# Tuning an antibody Fv against a HEPN domain protein

The target is a HEPN domain-containing protein from a Euryarchaeota archaeon: MAIRPETKVWWGQAQRDFAIARLTHGERAYDAAVFFCEQASQKALKALILHRTAKMPPRIHNLPELGRLVGVPAKLSRFLAELQPHYIRTRYPDAAGAVTNKIYDGRLSLHFQRGTEKVLDWVRSRLR

The starting Fv, numbered sequentially along each chain: VH: EVQLVESGGGLVQPKGSLKLSCATSGFTFNEHFMHWVRQAPGKDLEWVARIINGGNFQATYYAASVKDRITISRDDSQSMLYLEMNSLRSEDTAMYYCVRVDFGNPSIGMDFWGQGTTLTVSS VL: EIQMTQTTSSLSASLGDRVTISCRASQDISSYLNWYQQQPDGAVKLLIYYASSPYSGVPSRFSGSGSGTDYSLTITNLEQEDIATYFCQQDDRSRVTFGGGTKLEIK

Backbone model:
Amino acid sequence: MAIRPETKVWWGQAQRDFAIARLTHGERAYDAAVFFCEQASQKALKALILHRTAKMPPRIHNLPELGRLVGVPAKLSRFLAELQPHYIRTRYPDAAGAVTNKIYDGRLSLHFQRGTEKVLDWVRSRLR
Amino acid sequence: EVQLVESGGGLVQPKGSLKLSCATSGFTFNEHFMHWVRQAPGKDLEWVARIINGGNFQATYYAASVKDRITISRDDSQSMLYLEMNSLRSEDTAMYYCVRVDFGNPSIGMDFWGQGTTLTVSS
Amino acid sequence: EIQMTQTTSSLSASLGDRVTISCRASQDISSYLNWYQQQPDGAVKLLIYYASSPYSGVPSRFSGSGSGTDYSLTITNLEQEDIATYFCQQDDRSRVTFGGGTKLEIK
């Protein structure tokens, strides 16, 4: 099954954002790494929505809702719910109530990277 | 067809400067990470630098051996990659490859390599 | 910085043989390991990415395996065109390193 050019763009950007998450983790910029994990997950789910519907992805930032729309497994749905609060925290430090670099460490960053990798692998299997 | 064509190599004196260029075509340049990789005569491959573009995010990464002497840059409107080298040393003598990154699986592979351009730093 | 070691710098084998080239990382690289073939004329091709995934168009006689710190490339049914130097490369963090290479020759 051929992947539409628009789907390839969203999917490519998801993979690029995940690569950036790994790179920023290597520089110990763990808040940036988590930010890009959220972005990669969001764009991957939107790529799959576009793939299935041939319509522009919704302007939704809620990861659990995006996951529900494409039918992610329960384990990935729980991961997306866990990742969702960091959409706000990594973009708006005053909303987090603390300096972001004290909230995010290498263990937490790696945790979100592992989960995001599973989301991307799951979406990839559905883009064929 | 993906093409990566390096240019700007040549003979330079120690402590001199040189700017390498890589003209790219056949793919959407601004969506790819790019690298410079070098190989001294008879030696191993050595990664030099990486430049990434993630929309509003741009970053450069350098091997420790070249940090502070070398600048990687890109011009997305012209699909060009550059390597500006200053304070050149004899150990910088090498073939320099322009390299594209594939966004397949999570591991980022260097899937297209140019033919290279040679930099020679006189004794 | 992560060091990549290929303890065998040169390997000699016969056509039709099975050969295994080893690569060891100085720390766990979580399978972010690629294999490249450099032909005698200098041309470089990606063979395997993410330790075991073949790149598009790579013959099935090439396979990768391993995890953690220990990785290997296996070539079965060795052919004349496989004369080349083989490099492993890690990309687990912000900096990239290559192994020293293993030159494959046919007896």
């Amino acid at each position: 099954m051929a992947i539409r050019p628009e789907t390839k763009v969203w999917w490519g950007q998801a993979q690029r954002d995940f690569a950036i998450a790994r790179l920023t983790h290597g520089e110990r910029a763990y808040d940036a790494a988590v930010f890009f994990c959220e972005q990669a997950s969001q764009k991957a789910l939107k790529a799959l929505i576009l793939h299935r519907t041939a319509k522009m992805p919704p302007r939704i930032h809620n990861l659990p809702e995006l996951g529900r729309l494409v039918g992610v497994p329960a384990k990935l749905s729980r991961f997306l719910a866990e990742l969702q609060p960091h959409y706000i925290r990594t973009r708006y430090p005053d909303a987090a109530g603390a300096v972001t670099n004290k909230i995010y460490d290498g263990r937490l960053s790696l945790h979100f990277q592992r989960g995001t990798e599973k989301v991307l692998d799951w979406v990839r299997s559905r883009l064929r | 067809e993906v093409q990566l064509v390096e240019s700007g190599g040549g003979l330079v004196q120690p402590k001199g400067s040189l700017k390498l260029s890589c003209a790219t075509s056949g793919f959407t340049f601004n969506e790819h990470f790019m690298h410079w990789v070098r190989q001294a005569p008879g030696k191993d491959l050595e990664w030099v630098a990486r430049i990434i573009n993630g929309g509003n995010f741009q970053a450069t990464y350098y091997a420790a051996s070249v940090k502070d002497r070398i600048t990687i840059s890109r011009d997305d409107s012209q699909s060009m990659l550059y390597l500006e080298m200053n304070s050149l040393r004899s150990e910088d003598t090498a073939m320099y490859y322009c390299v594209r990154v594939d966004f397949g699986n999570p591991s980022i592979g260097m899937d297209f390599w140019g033919q290279g351009t040679t930099l020679t730093v006189s004794s | 910085e992560i060091q990549m070691t290929q303890t065998t710098s040169s390997l000699s084998a016969s056509l039709g043989d099975r050969v295994t080239i080893s690569c060891r990382a100085s720390q766990d690289i979580s399978s972010y390991l690629n294999w490249y073939q450099q032909q005698p004329d200098g041309a470089v091709k990606l063979l395997i990415y993410y330790a075991s995934s073949p790149y598009s168009g790579v013959p099935s006689r090439f396979s990768g395996s391993g995890s953690g710190t220990d990785y290997s490339l296996t070539i079965t049914n060795l052919e004349q065109e496989d004369i080349a130097t083989y490099f492993c490369q890690q990309d687990d963090r912000s900096r990239v390193t290559f192994g020293g290479g293993t030159k494959l020759e046919i007896k």

All structures and binding effects here are computed predictions, not laboratory measurements.

1. What happens with VH G54E/F103D? In CDR-H2, G54 grazes target R16 and I20, while F103 in CDR-H3 packs against target Q15 and R16 and hydrogen-bonds to Q15 through the backbone. The variant ranks far lower than the start, with no reliable pose. Acids might seem to suit an arginine, but lost ring packing or crowding at 54 may outweigh that attraction.

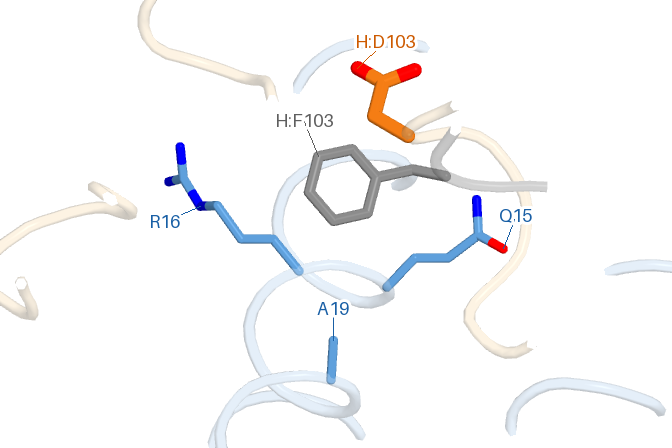
VH F103D overlaid on the earlier pose near target Q15, R16 and A19, with the old side chain gray, the new one orange and target residues blue. Each close-up shows one of several predicted models, with close polar atoms joined by dashes; a bond that most other predictions lack is treated as absent in the text.

2. How does VH N56Y with VL D92Y fare? N56 in CDR-H2 has no steady contact, and D92 in CDR-L3 only brushes target R22. Computed binding goes up, making this the running best. Y56 packs against target F36 and Y92 forms a backbone hydrogen bond to R22, though VH I52 loses its packing on target L23. Either gain could be responsible.

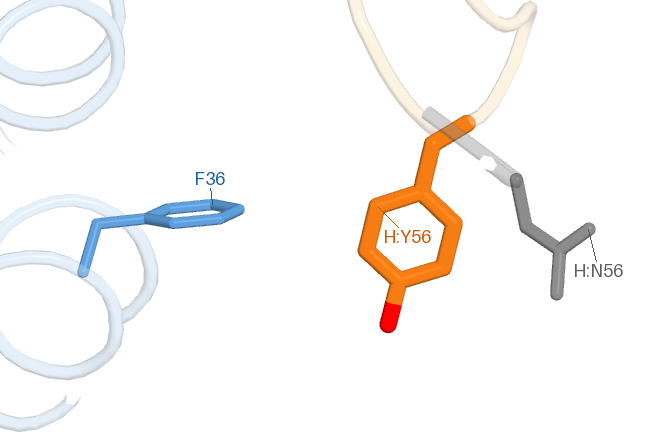
VH N56Y beside target F36, with the old binder overlaid on the new pose.

3. What about VH F103V with VL R93G? F103 rests against target R16, and R93 in CDR-L3 lies along target H25 and G26. The variant is predicted to bind more weakly and is set aside. Valine still reaches R16, but glycine gives up arginine's packing, and VL S94 loses its hydrogen bond to target E27. A looser CDR-L3 is a plausible cause.

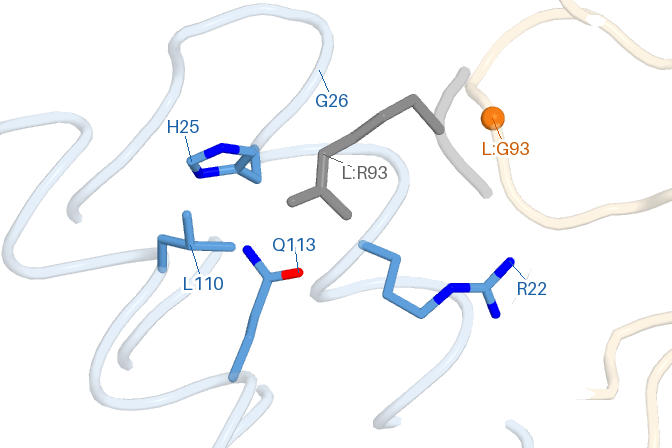
VL R93G near target R22, H25 and G26.

4. What does VL D91N/S94P do to CDR-L3? D91 makes a backbone hydrogen bond to target R22, and S94 packs against and hydrogen-bonds to target E27. Computed binding goes down sharply, and no dependable pose emerges. Asparagine removes a negative charge near R22, while proline removes a hydroxyl and constrains the loop; either could matter.

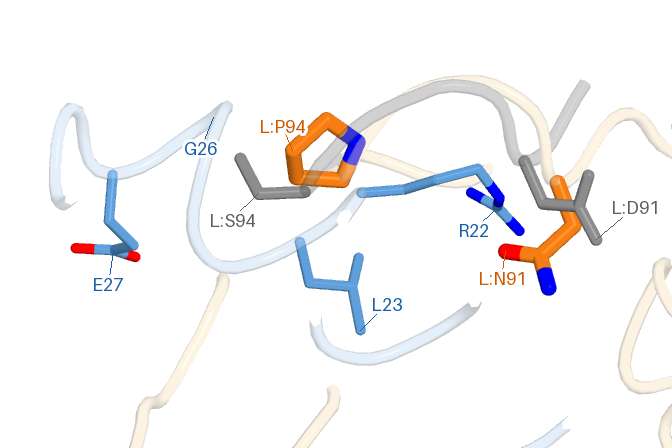
VL D91N/S94P near target R22, L23, G26 and E27.

5. Where does VH F103L with VL D91H rank? These positions supply packing on target R16 and a backbone bond to target R22, respectively. It ranks far below the running best, without a trustworthy pose. Since valine at 103 allowed a pose, suspicion leans toward losing D91, though leucine's shape could also contribute.

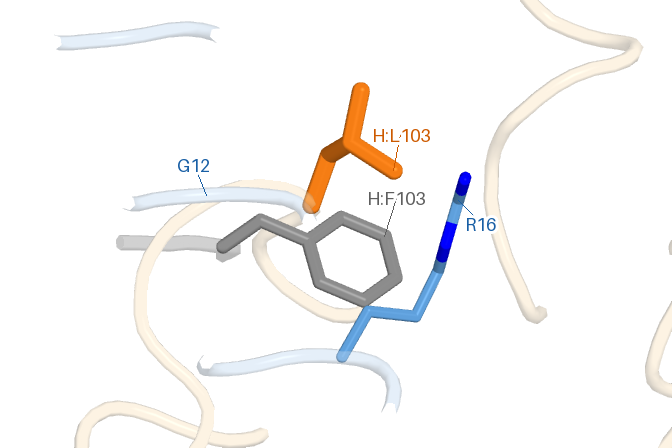
VH F103L overlaid on the earlier pose near target G12 and R16.

6. How does the complex respond to VL Y32E/S94K? Y32 in CDR-L1 packs against target R22 and E117 and hydrogen-bonds to E117, while S94 bonds to target E27. The pair is predicted to destabilize the complex greatly, leaving its geometry uncertain. Glutamate removes a ring and brings negative charge toward E117, and lysine may be too long for serine's place.

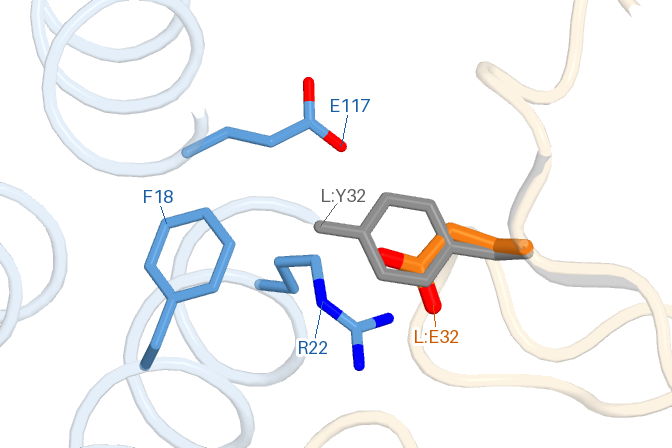
VL Y32E overlaid on the earlier pose near target F18, R22 and E117.

7. What follows from VH G104Y with VL Y50E? G104 in CDR-H3 makes a backbone hydrogen bond to target Q15, and Y50 in CDR-L2 hydrogen-bonds to target E117 and D121. Predicted binding is much weaker, with no settled pose. The new glutamate would probably be repelled by those acids, and tyrosine may not fit where glycine sat.

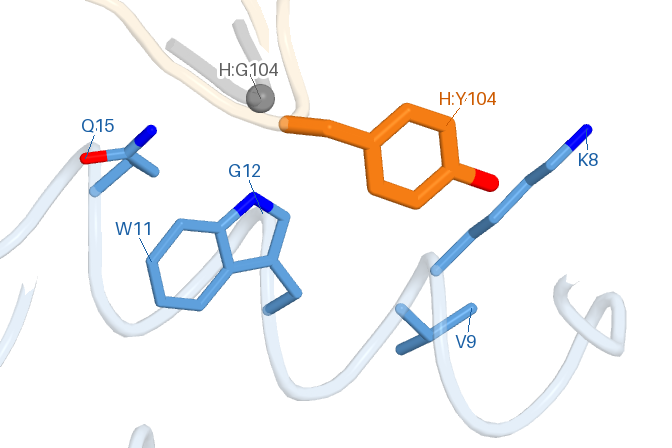
VH G104Y overlaid on the earlier pose near target W11, G12 and Q15.

8. What is the effect of VH N105H with VL D91T? N105 in CDR-H3 and D91 form backbone hydrogen bonds to target Q15 and R22, respectively. Computed binding goes down steeply. H105 bonds to target E117 and D121, and T91 adds a bond to R22, but the pose shifts: VH F103 leaves target R16, and VL Y32 and Y92 lose their bonds to E117 and R22. The new bonds apparently cannot repay the disruption.

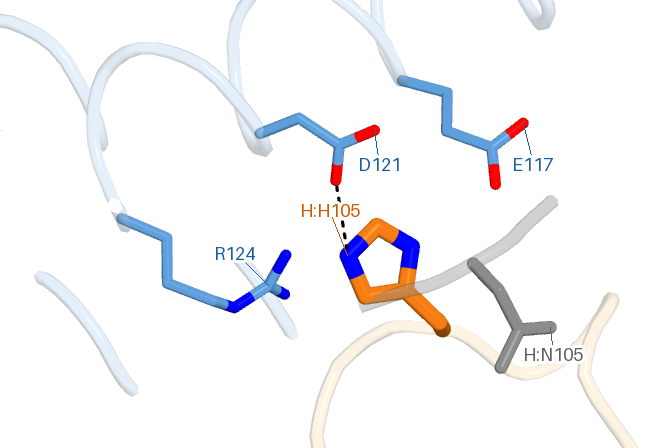
VH N105H near target E117, D121 and R124, with the old binder overlaid on the new pose.

9. How does VH I52L with VL Y92R compare? I52 in CDR-H2 just skims target L23, and Y92 has its backbone bond to target R22. The variant ranks lower. Leucine packs on L23 and arginine keeps the backbone bond, but it places positive charge beside R22, and VL Y32 and Y50 lose their bonds to target E117. Repulsion may be unsettling that patch.

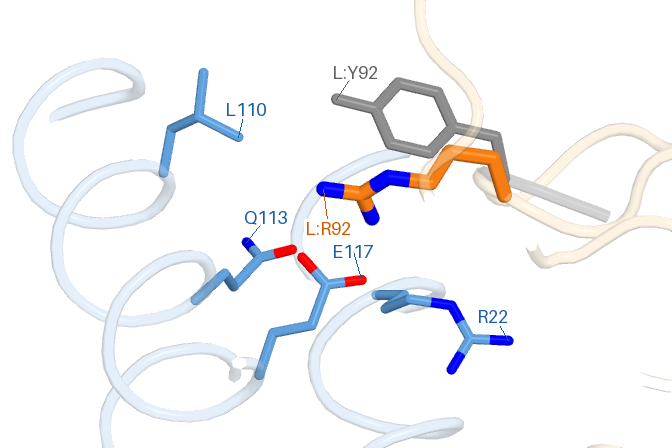
VL Y92R near target R22, Q113 and E117.

10. What comes of VH E31R/N105S? E31 in CDR-H1 makes a backbone hydrogen bond to target R16, as N105 does to target Q15. Computed binding goes far down, and the Fv cannot be placed reliably. Reversing the charge beside R16 is a likely cause, although serine's share is unknown.

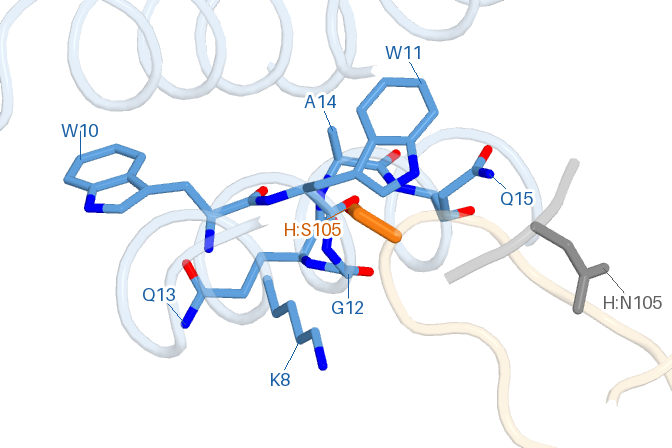
VH N105S overlaid on the earlier pose near target W11, G12 and Q15.

11. What happens with VL Y32S/Y50Q? Both tyrosines hydrogen-bond to target E117; Y32 also packs on target R22, and Y50 bonds to target D121. The pair is predicted to destabilize the complex severely, with no convincing pose. Serine and glutamine can form hydrogen bonds, but probably lack the rings' reach and packing surface.

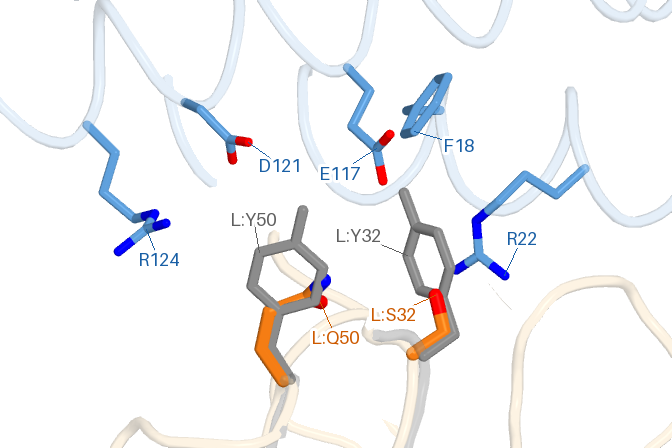
VL Y32S/Y50Q overlaid on the earlier pose near target R22, E117 and D121.

12. What about VH G104P with VL Y50A? G104 has its backbone bond to target Q15, and Y50 bonds to target E117 and D121. This variant is predicted to bind more weakly, so the round 2 design stays. Proline preserves the Q15 bond, but alanine makes no lasting contact and VL Y32 also lets go of E117. Losing hold of the acidic patch probably explains the decline.

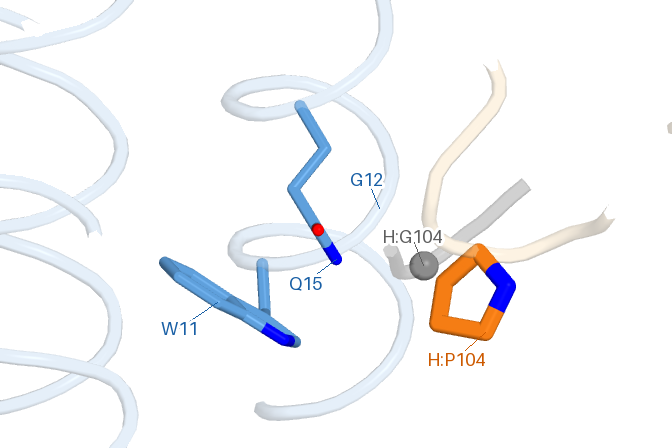
VH G104P near target W11, G12 and Q15.

13. How does VH N105R/P106N play out in CDR-H3? N105 has its backbone bond to target Q15, while P106 barely reaches Q15 and target R124. The pair is predicted to stabilize the complex and becomes the running best. R105 packs against R124 despite their like charges. N106 packs on target F18 and L120 and hydrogen-bonds to target D121, R124 and, through the backbone, R22. VL Y92 loses its R22 bond, but VH N53 and G54 gain backbone bonds to target R16. Removing proline may let the loop settle closer.

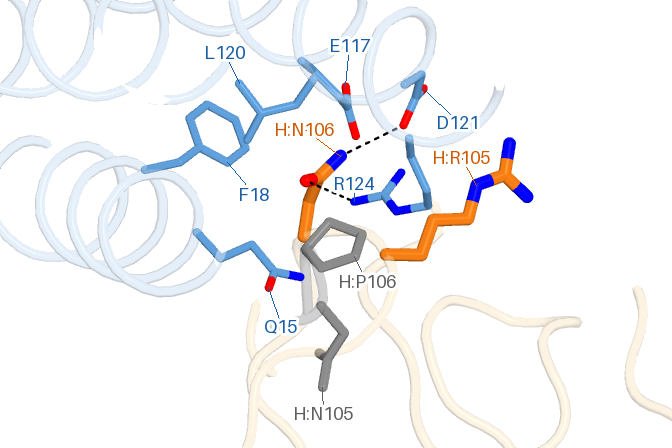
VH N105R/P106N near target Q15, F18, L120, D121 and R124.

14. Where does VH F33M with VL Y32S land? F33 in CDR-H1 covers target R16, A19 and I20, while Y32 packs on target R22 and bonds to target E117. It ranks far lower and yields no reliable pose. Both replacements remove a broad, rigid ring, which probably costs packing, but their effects cannot be separated.

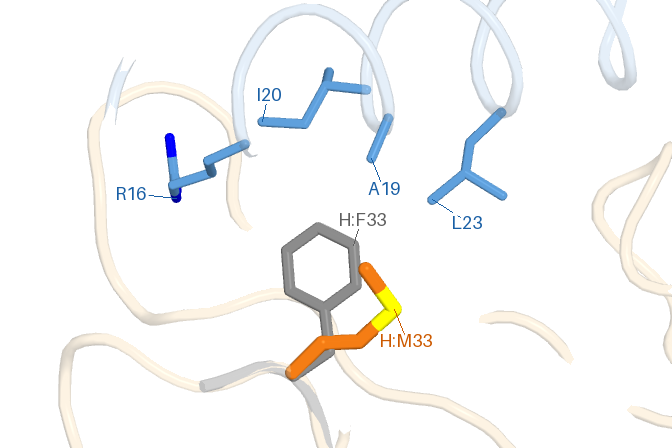
VH F33M overlaid on the earlier pose near target R16, A19, I20 and L23.

15. What does VH N106A/I108L do? N106 packs on target F18 and L120 and bonds to target R22, D121 and R124; I108, also in CDR-H3, packs on target A19 and L23. Computed binding goes up, and this becomes the running best. Alanine packs on F18 and A19 and keeps the R22 backbone bond, while leucine retains isoleucine's partners. VH R105 and VL Y92 bond through the backbone to target Q15 and R22, though VH N53 and G54 release target R16. Asparagine's side-chain bonds appear dispensable, perhaps because a snug nonpolar fit matters more.

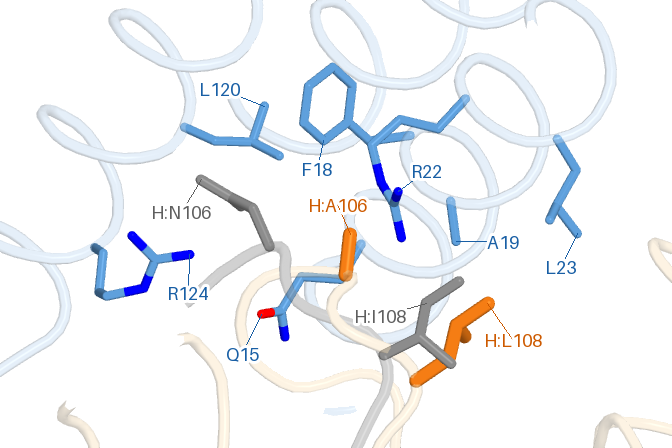
VH N106A/I108L near target F18, A19, R22 and L23.

16. What results from VH R105M/L108F? R105 has a backbone bond to target Q15, forms a salt bridge with target D121 and packs on target R124; L108 sits against target A19 and L23. Predicted binding is far weaker, with no dependable pose. Methionine cannot make the salt bridge, and phenylalanine may overfill leucine's space.

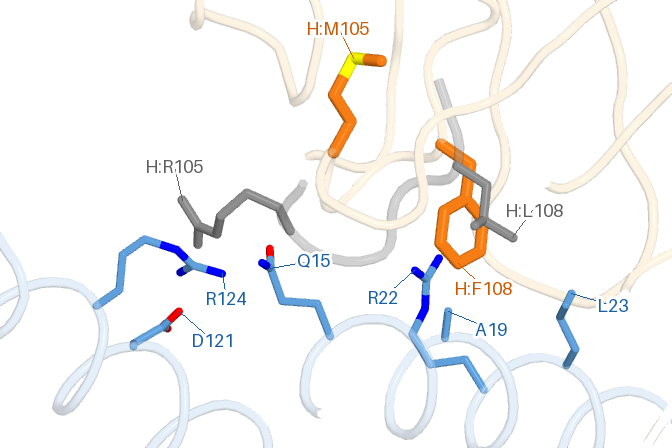
VH R105M/L108F near target A19, L23, D121 and R124.

The best design comes from round 15, carries VH N56Y/N105R/P106A/I108L and VL D92Y, and ranks far higher than the start, with a confidently predicted interface: VH: EVQLVESGGGLVQPKGSLKLSCATSGFTFNEHFMHWVRQAPGKDLEWVARIINGGYFQATYYAASVKDRITISRDDSQSMLYLEMNSLRSEDTAMYYCVRVDFGRASLGMDFWGQGTTLTVSS VL: EIQMTQTTSSLSASLGDRVTISCRASQDISSYLNWYQQQPDGAVKLLIYYASSPYSGVPSRFSGSGSGTDYSLTITNLEQEDIATYFCQQDYRSRVTFGGGTKLEIK

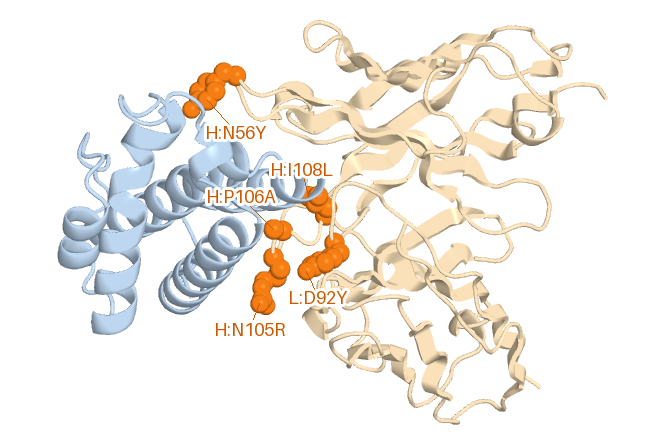
The final complex, with the target pale blue, the binder pale orange and side chains that differ from the start as orange spheres.

The predictions favor aromatic and other nonpolar side chains along the target's helical face. VH F33 and F103 cover target R16, VH F57 meets target I20, T24 and F36, and VH R50, I52, Y61 and L108 surround target L23. In CDR-H3, they favor arginine at 105 to reach target D121, a small residue at 106 against target F18 and A19, and a medium aliphatic one at 108.

On VL, they favor Y32 against target R22, Y50 bonding to target E117, and D91 and Y92 making backbone bonds to R22. VL R93 supplies a long side chain along target H25 and G26, and VL S94 a small polar one for target E27.

Because replacements came in pairs, individual roles remain inferences. The predictions argue against removing the contacting aromatic rings or VL D91, adding acids near target E117 and D121, placing arginine at VH 31 or VL 92 beside target arginines, and adding bulky rings at VH 104 or 108.